The starting design was a helical minibinder of 94 residues, set against the decoration protein of Salmonella enterica. Every structure and every effect on binding described here was predicted by computer, and none was measured.

Target sequence: MANPNFSPSWPLYKDADGVNVSALPIKAIKYANDGSANAEFDGPYADQYMSAQTVAVFKTEVGGYLFRSQYGELLYMSKTAFEANYTSASGSVANAETADK

Starting binder: QNLSSRIFSREEQIRLIDRLIRIAKKSLSLAKKILADVFGGEEEAKKRSPEEVRAIALDNLRKMRDFIRAGSREMQAQFQANRREILRIIREAQ

At the centre of the interface, binder residues F39, M64, F67 and M75 gathered around the target's V57, with F39 and M64 also reaching its F58. The binder's fifth helix ran along the neighbouring surface. From it, E74 hydrogen-bonded to target S51 and T54, Q78 bonded to the backbone of target Y76, A81 rested on target F67 and L75, and R84 formed salt bridges with target D15 and D17. In the binder's third helix, E42 made hydrogen bonds to target S78 and T80. Each mutant was built from the best design so far, called the parent, and compared with it.

The binder mutations F39K and E85A together were predicted to be very harmful. In the parent, F39 covered target V57 and F58 and shared a backbone hydrogen bond with target K59, while E85 touched target A81 and bonded to target N85. The mutant could not be placed reliably, so its contacts were unknown. A charged lysine probably suited the hydrophobic patch poorly, but either mutation could have contributed.

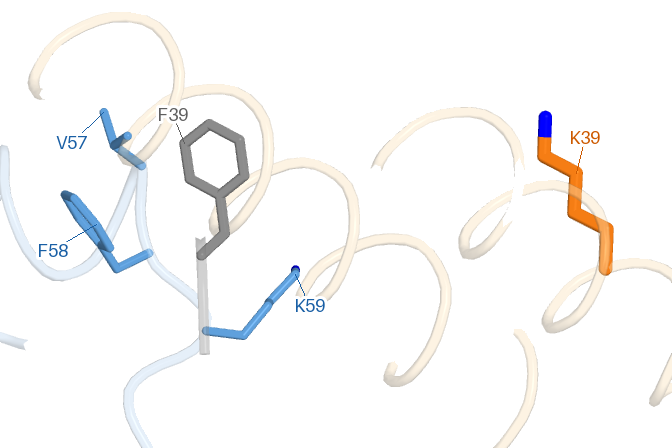
F39K, overlaid on the parent's pose near target V57, F58 and K59, with the old side chain gray, the new one orange and target residues blue. In every panel, a dashed line is a polar contact in that particular model; the discussion ignores those that don't recur across predictions.

A55E, in the fourth helix, was predicted to be harmless. Neither alanine nor glutamate made lasting contact with the target, which may explain why the added charge was tolerated. With no clear gain, the mutation was not kept.

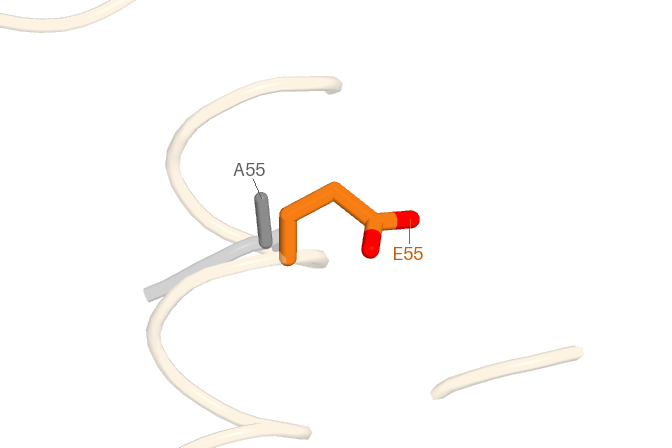
A55E, with no target residue near enough to show.

With K63Q and F67Q, both in the fourth helix, predicted affinity fell sharply. Position 63 only grazed target A56 and V57 before and after. Binder F67 had lain against target Q53 and V57, whereas its replacement kept only Q53. Losing an aromatic cover for the valine was a plausible cause, although a cost from K63Q could not be excluded.

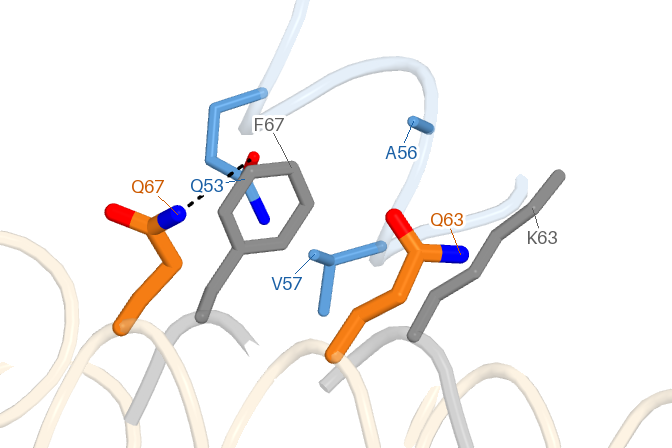
F67Q and K63Q beside target Q53, A56 and V57.

N82L left predicted affinity about the same. The asparagine, in the fifth helix, had only brushed target F58, Y76 and M77, and leucine settled against F58 and M77. The extra hydrophobic contact brought no evident benefit, so the parent was retained.

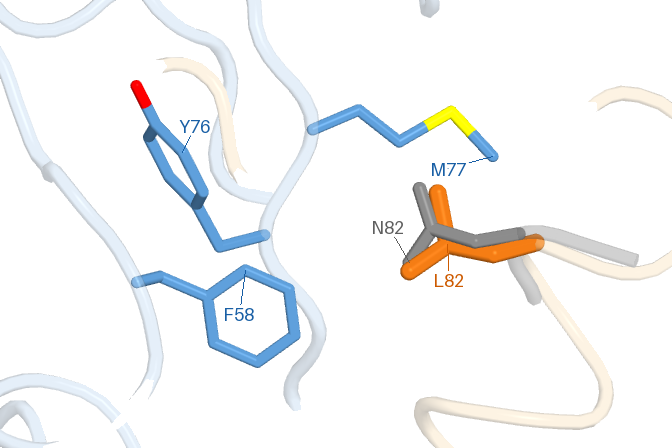
N82L with target F58, Y76 and M77.

M75S was predicted to be strongly harmful. Methionine had reached from the fifth helix to target Q53 and V57, which the short, polar serine scarcely met. Binder F39 also lost its packing against target V57 and F58, and binder M64 lost F58. This suggested that the methionine supported the whole hydrophobic cluster in addition to making its own contacts.

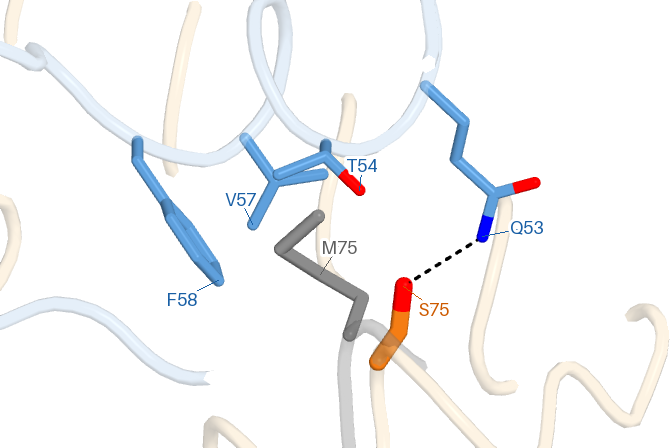
M75S near target Q53, T54, V57 and F58.

The pair S4F and I56E was predicted to be harmless. F4, in a loop near the binder's amino terminus, gained contact with target V19. E56, in the fourth helix, formed a salt bridge with target K59, which isoleucine had hardly reached. Both contacts looked favourable yet gave no net gain, perhaps because loops are mobile and water competes for exposed charges. Neither mutation was kept.

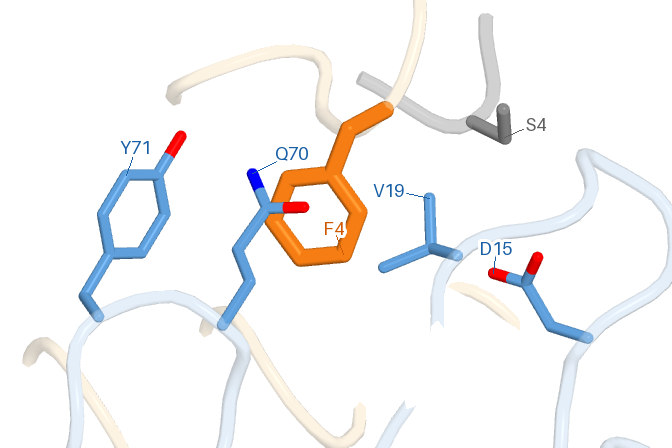
S4F, with the parent overlaid on the new pose, near target D15, V19, Q70 and Y71.

Q78F made predicted affinity fall steeply. Glutamine had fitted against target F58 and L75 while hydrogen-bonding to the backbone of Y76, in a target strand. No dependable pose emerged for the mutant. A phenyl ring cannot make that bond, and it may also have been too bulky for the site.

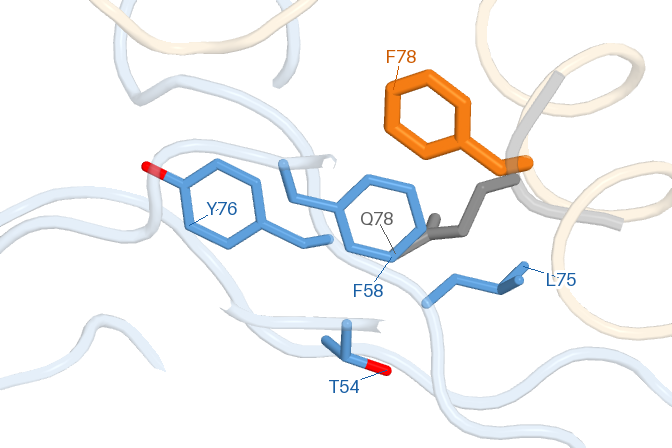
Q78F among target T54, F58, L75 and Y76.

Combining K63Q with N82D was predicted to be very harmful. Both positions stayed in only marginal contact with the target, while target F58 lost binder M64 and gained binder M75. These shifts did not readily explain the result. Aspartate may have been unwelcome beside target F58 and M77, where uncharged asparagine and leucine were tolerated, but K63Q had now appeared in two poor mutants and was also suspect.

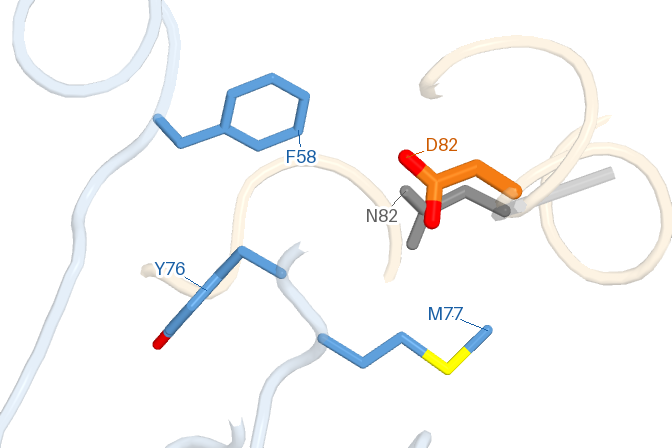
N82D next to target F58, Y76 and M77.

Predicted affinity fell with A81V in the binder's fifth helix. Alanine had touched both F67 and L75 on the target's strands, but valine kept only F67. The branched side chain probably fitted less well where the helix lay close to the target, so a larger hydrophobic residue ended up with fewer partners.

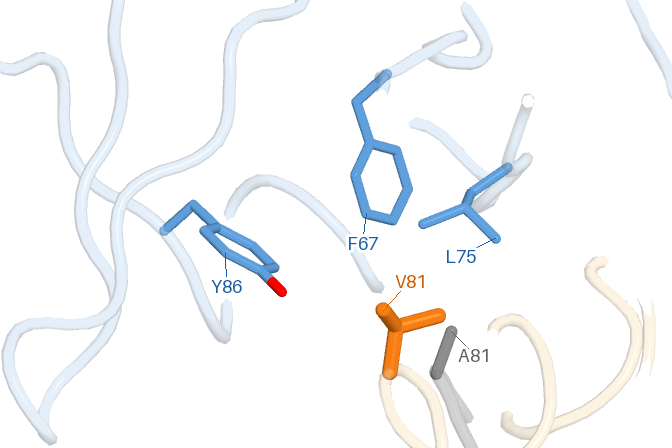
Binder A81V with target F67, L75 and Y86.

R84N with E85S produced a large fall in predicted affinity. Asparagine at 84 lost the salt bridges to target D15 and D17. Serine at 85 gave up the contact with target A81 and the hydrogen bond to target N85. This end of the fifth helix seemed to depend on long, charged side chains, although the two losses could not be weighed separately.

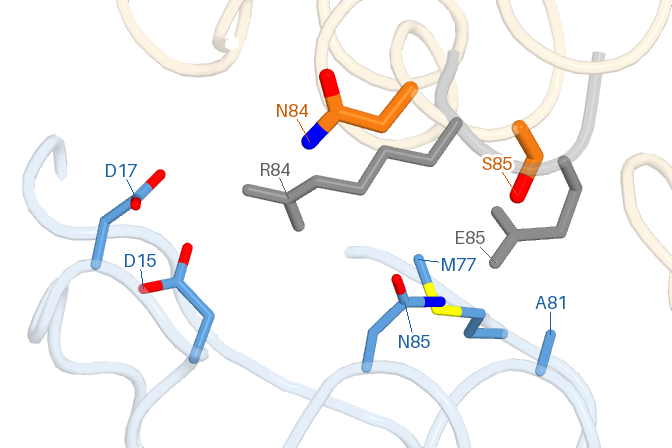
R84N and E85S near target D15, D17, M77, A81 and N85.

K25E with Q78N was predicted to be helpful, and this mutant became the parent. Position 25, in the first helix, had no stable target contact in either form. N78 preserved glutamine's contacts with target F58, L75 and Y76 and added a hydrogen bond to the backbone of target L74. Binder N82 now bonded to the Y76 backbone too. An amide shorter by one methylene may have matched the strand better, though the charge reversal at 25 could also have helped.

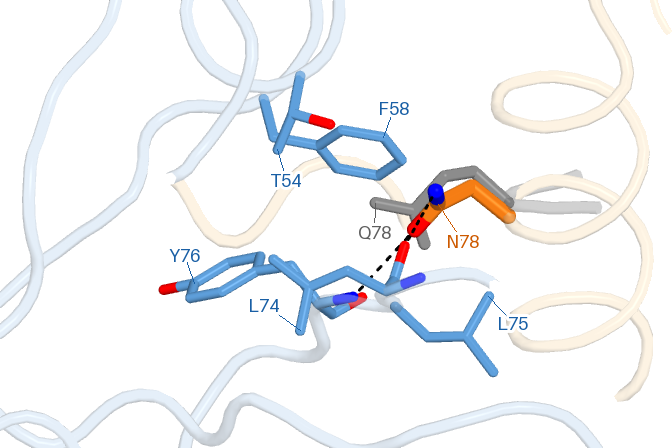
Q78N among target T54, F58, L74, L75 and Y76.

On the new parent, G41S and N78L lowered predicted affinity. Leucine lay against target T54, F58, L75 and Y76 but could not make asparagine's hydrogen bonds to the strand. The loop residue S41 only skimmed the target, and nearby binder F39 lost its backbone bond to target K59. The result was consistent with a need for an amide at 78, but a disturbed loop could have shared the blame.

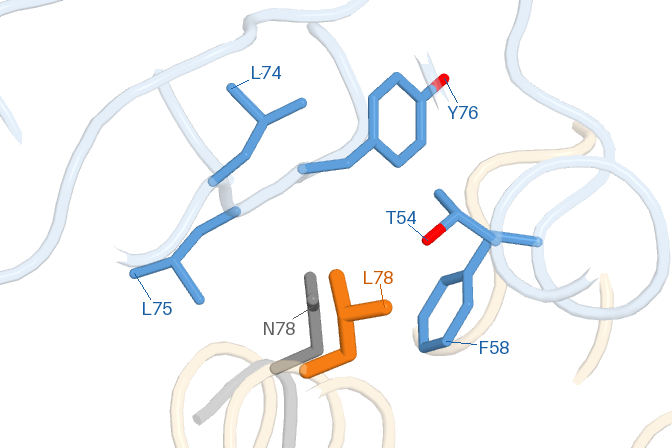
N78L among target T54, F58, L74, L75 and Y76.

With K47E, predicted affinity rose, and the mutation was carried forward alongside K25E and Q78N. Neither residue at 47 held a contact with the target, but E44, in the same binder helix, gained a salt bridge to target K59. The effect was probably indirect: replacing lysine may have freed E44, or made the third helix more attractive to the target's positive charge.

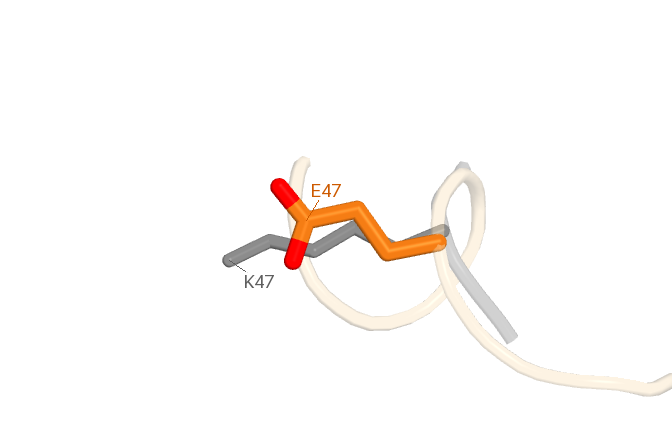
K47E, with no target residue within drawing distance.

A36I together with N60R was predicted to be harmful. Position 36, in the second helix, just grazed target S78 either way. R60, in the fourth, reached further than asparagine, bonding to the backbone of target A56 and V57 and leaning on V57 and K59. Meanwhile, binder E44 lost its salt bridge to K59, and binder E42 lost its bonds to target S78 and the T80 backbone. The losses apparently outweighed the new contacts.

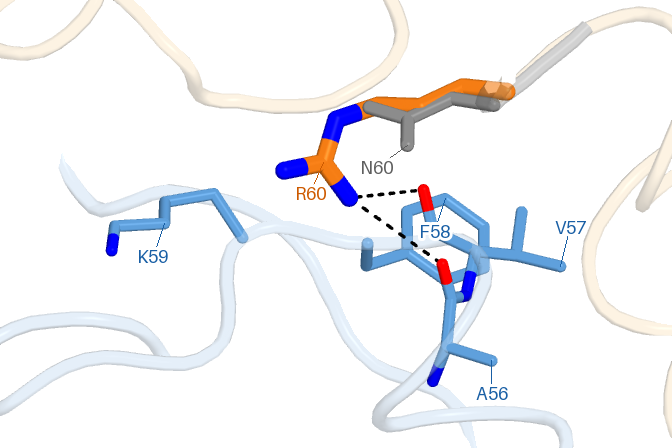
N60R beside target A56, V57, F58 and K59.

When N60R was paired with A55E, predicted affinity again fell. E55 stayed clear of the target, and arginine made the same contacts as before. Once more, E44 lost target K59 and E42 lost the backbone of target T80. Since A55E alone had been harmless on the starting design, N60R was the likely cause, perhaps because it put a positive charge beside the target's lysine.

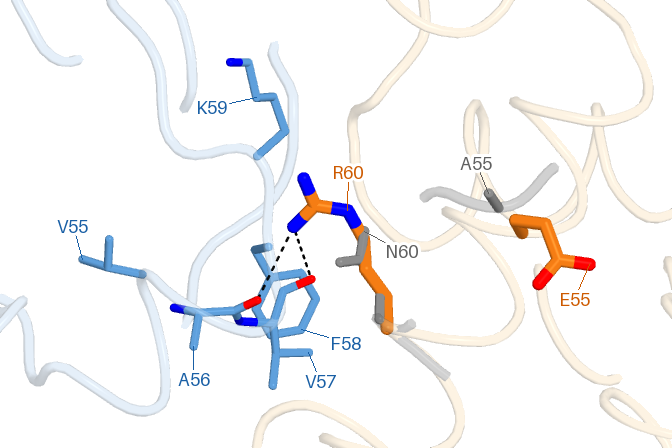
N60R and A55E with target V55, A56, V57, F58 and K59.

E51D and E85D were jointly predicted to be harmful, although both preserved charge. Position 51, in the binder's fourth helix, had no persistent target contact. D85 hardly reached target A81 and N85, which glutamate had engaged, and binder E42 and N82 each lost a bond to the target's backbone. Reach at 85 seemed to matter beyond charge, though that position was never changed alone.

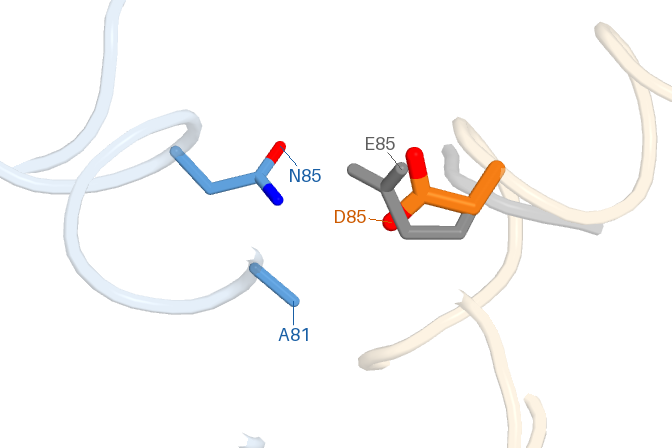
Binder E85D facing target A81 and N85.

G40N, in the loop after the second helix, was predicted to be severely harmful. Asparagine pressed against target Y76 and S78, which glycine had merely skirted. On either side, binder F39 lost its backbone bond to target K59, and binder E42 lost its bonds to target S78 and the T80 backbone. Glycine's small size, or the unusual backbone angles it allows, probably let this loop seat its neighbours.

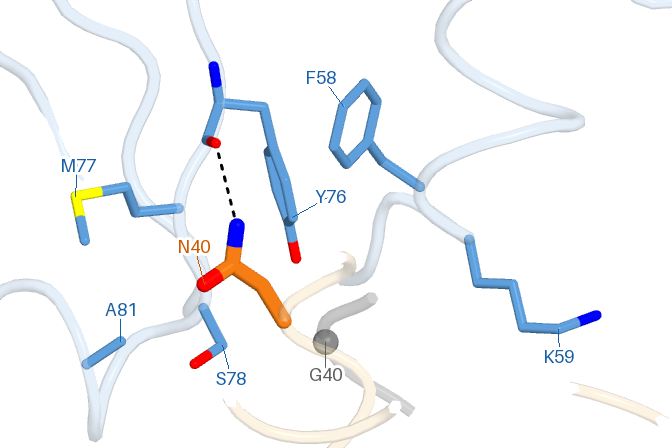
G40N near target F58, K59, Y76, M77, S78 and A81.

E42K caused predicted affinity to fall. Glutamate had hydrogen-bonded to target S78 and T80, including the T80 backbone, whereas lysine kept only a faint contact with T80. These residues lay at the start of a target helix, where hydroxyls and free backbone NH groups generally suit a carboxylate. Lysine cannot accept such bonds, which probably accounted for the loss.

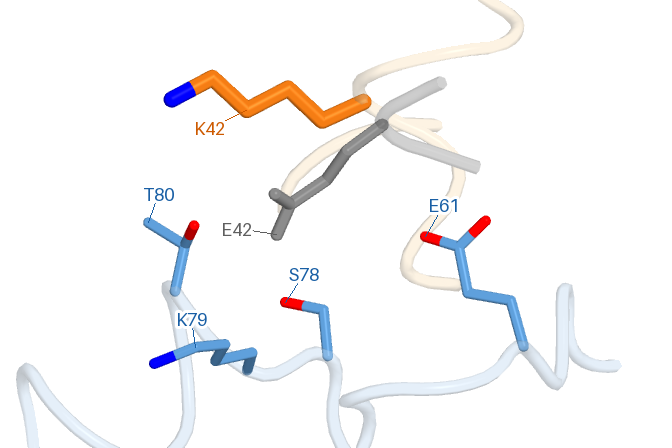
E42K beside target E61, S78, K79 and T80.

The best design overall carried K25E, K47E and Q78N. It had higher predicted affinity than the starting design, and its interface was modelled with confidence.

Final binder: QNLSSRIFSREEQIRLIDRLIRIAEKSLSLAKKILADVFGGEEEAKERSPEEVRAIALDNLRKMRDFIRAGSREMQANFQANRREILRIIREAQ

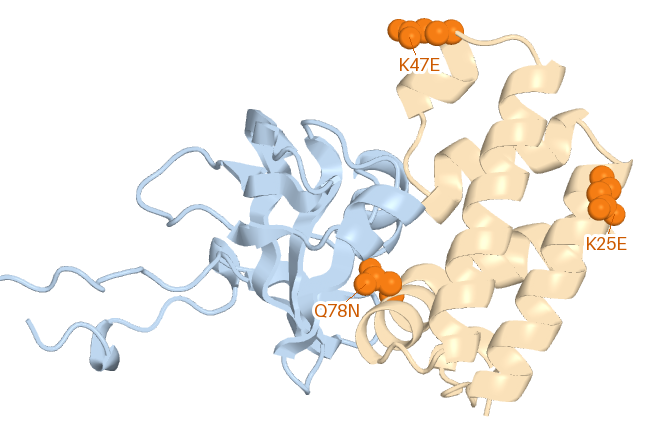
The final complex, with the target pale blue, the binder pale orange and the side chains changed by K25E, K47E and Q78N as orange spheres.

The predictions favoured a binder that covered target V57 and F58 with large hydrophobic side chains at 39, 64, 67 and 75, the clearest evidence being for M75. Along the target's strands they favoured a small alanine at binder position 81 and an amide at 78, with asparagine in the best design bonding to the backbone of target L74 and Y76. Around this centre, the preferred binder residues were glycine at 40, glutamate at 42 for target S78 and T80, and glutamates at 44 and 47, the first pairing with target K59. Paired mutations also pointed to arginine at 84 for target D15 and a full-length glutamate at 85 for target N85.

The predictions argued against polar residues in the hydrophobic cluster, added bulk at 40 or 81, hydrophobic replacements at 78, lysine at 42 and probably arginine at 60. New contacts alone did not ensure higher predicted affinity, and they were a poor trade when existing hydrogen bonds to the target's backbone were lost.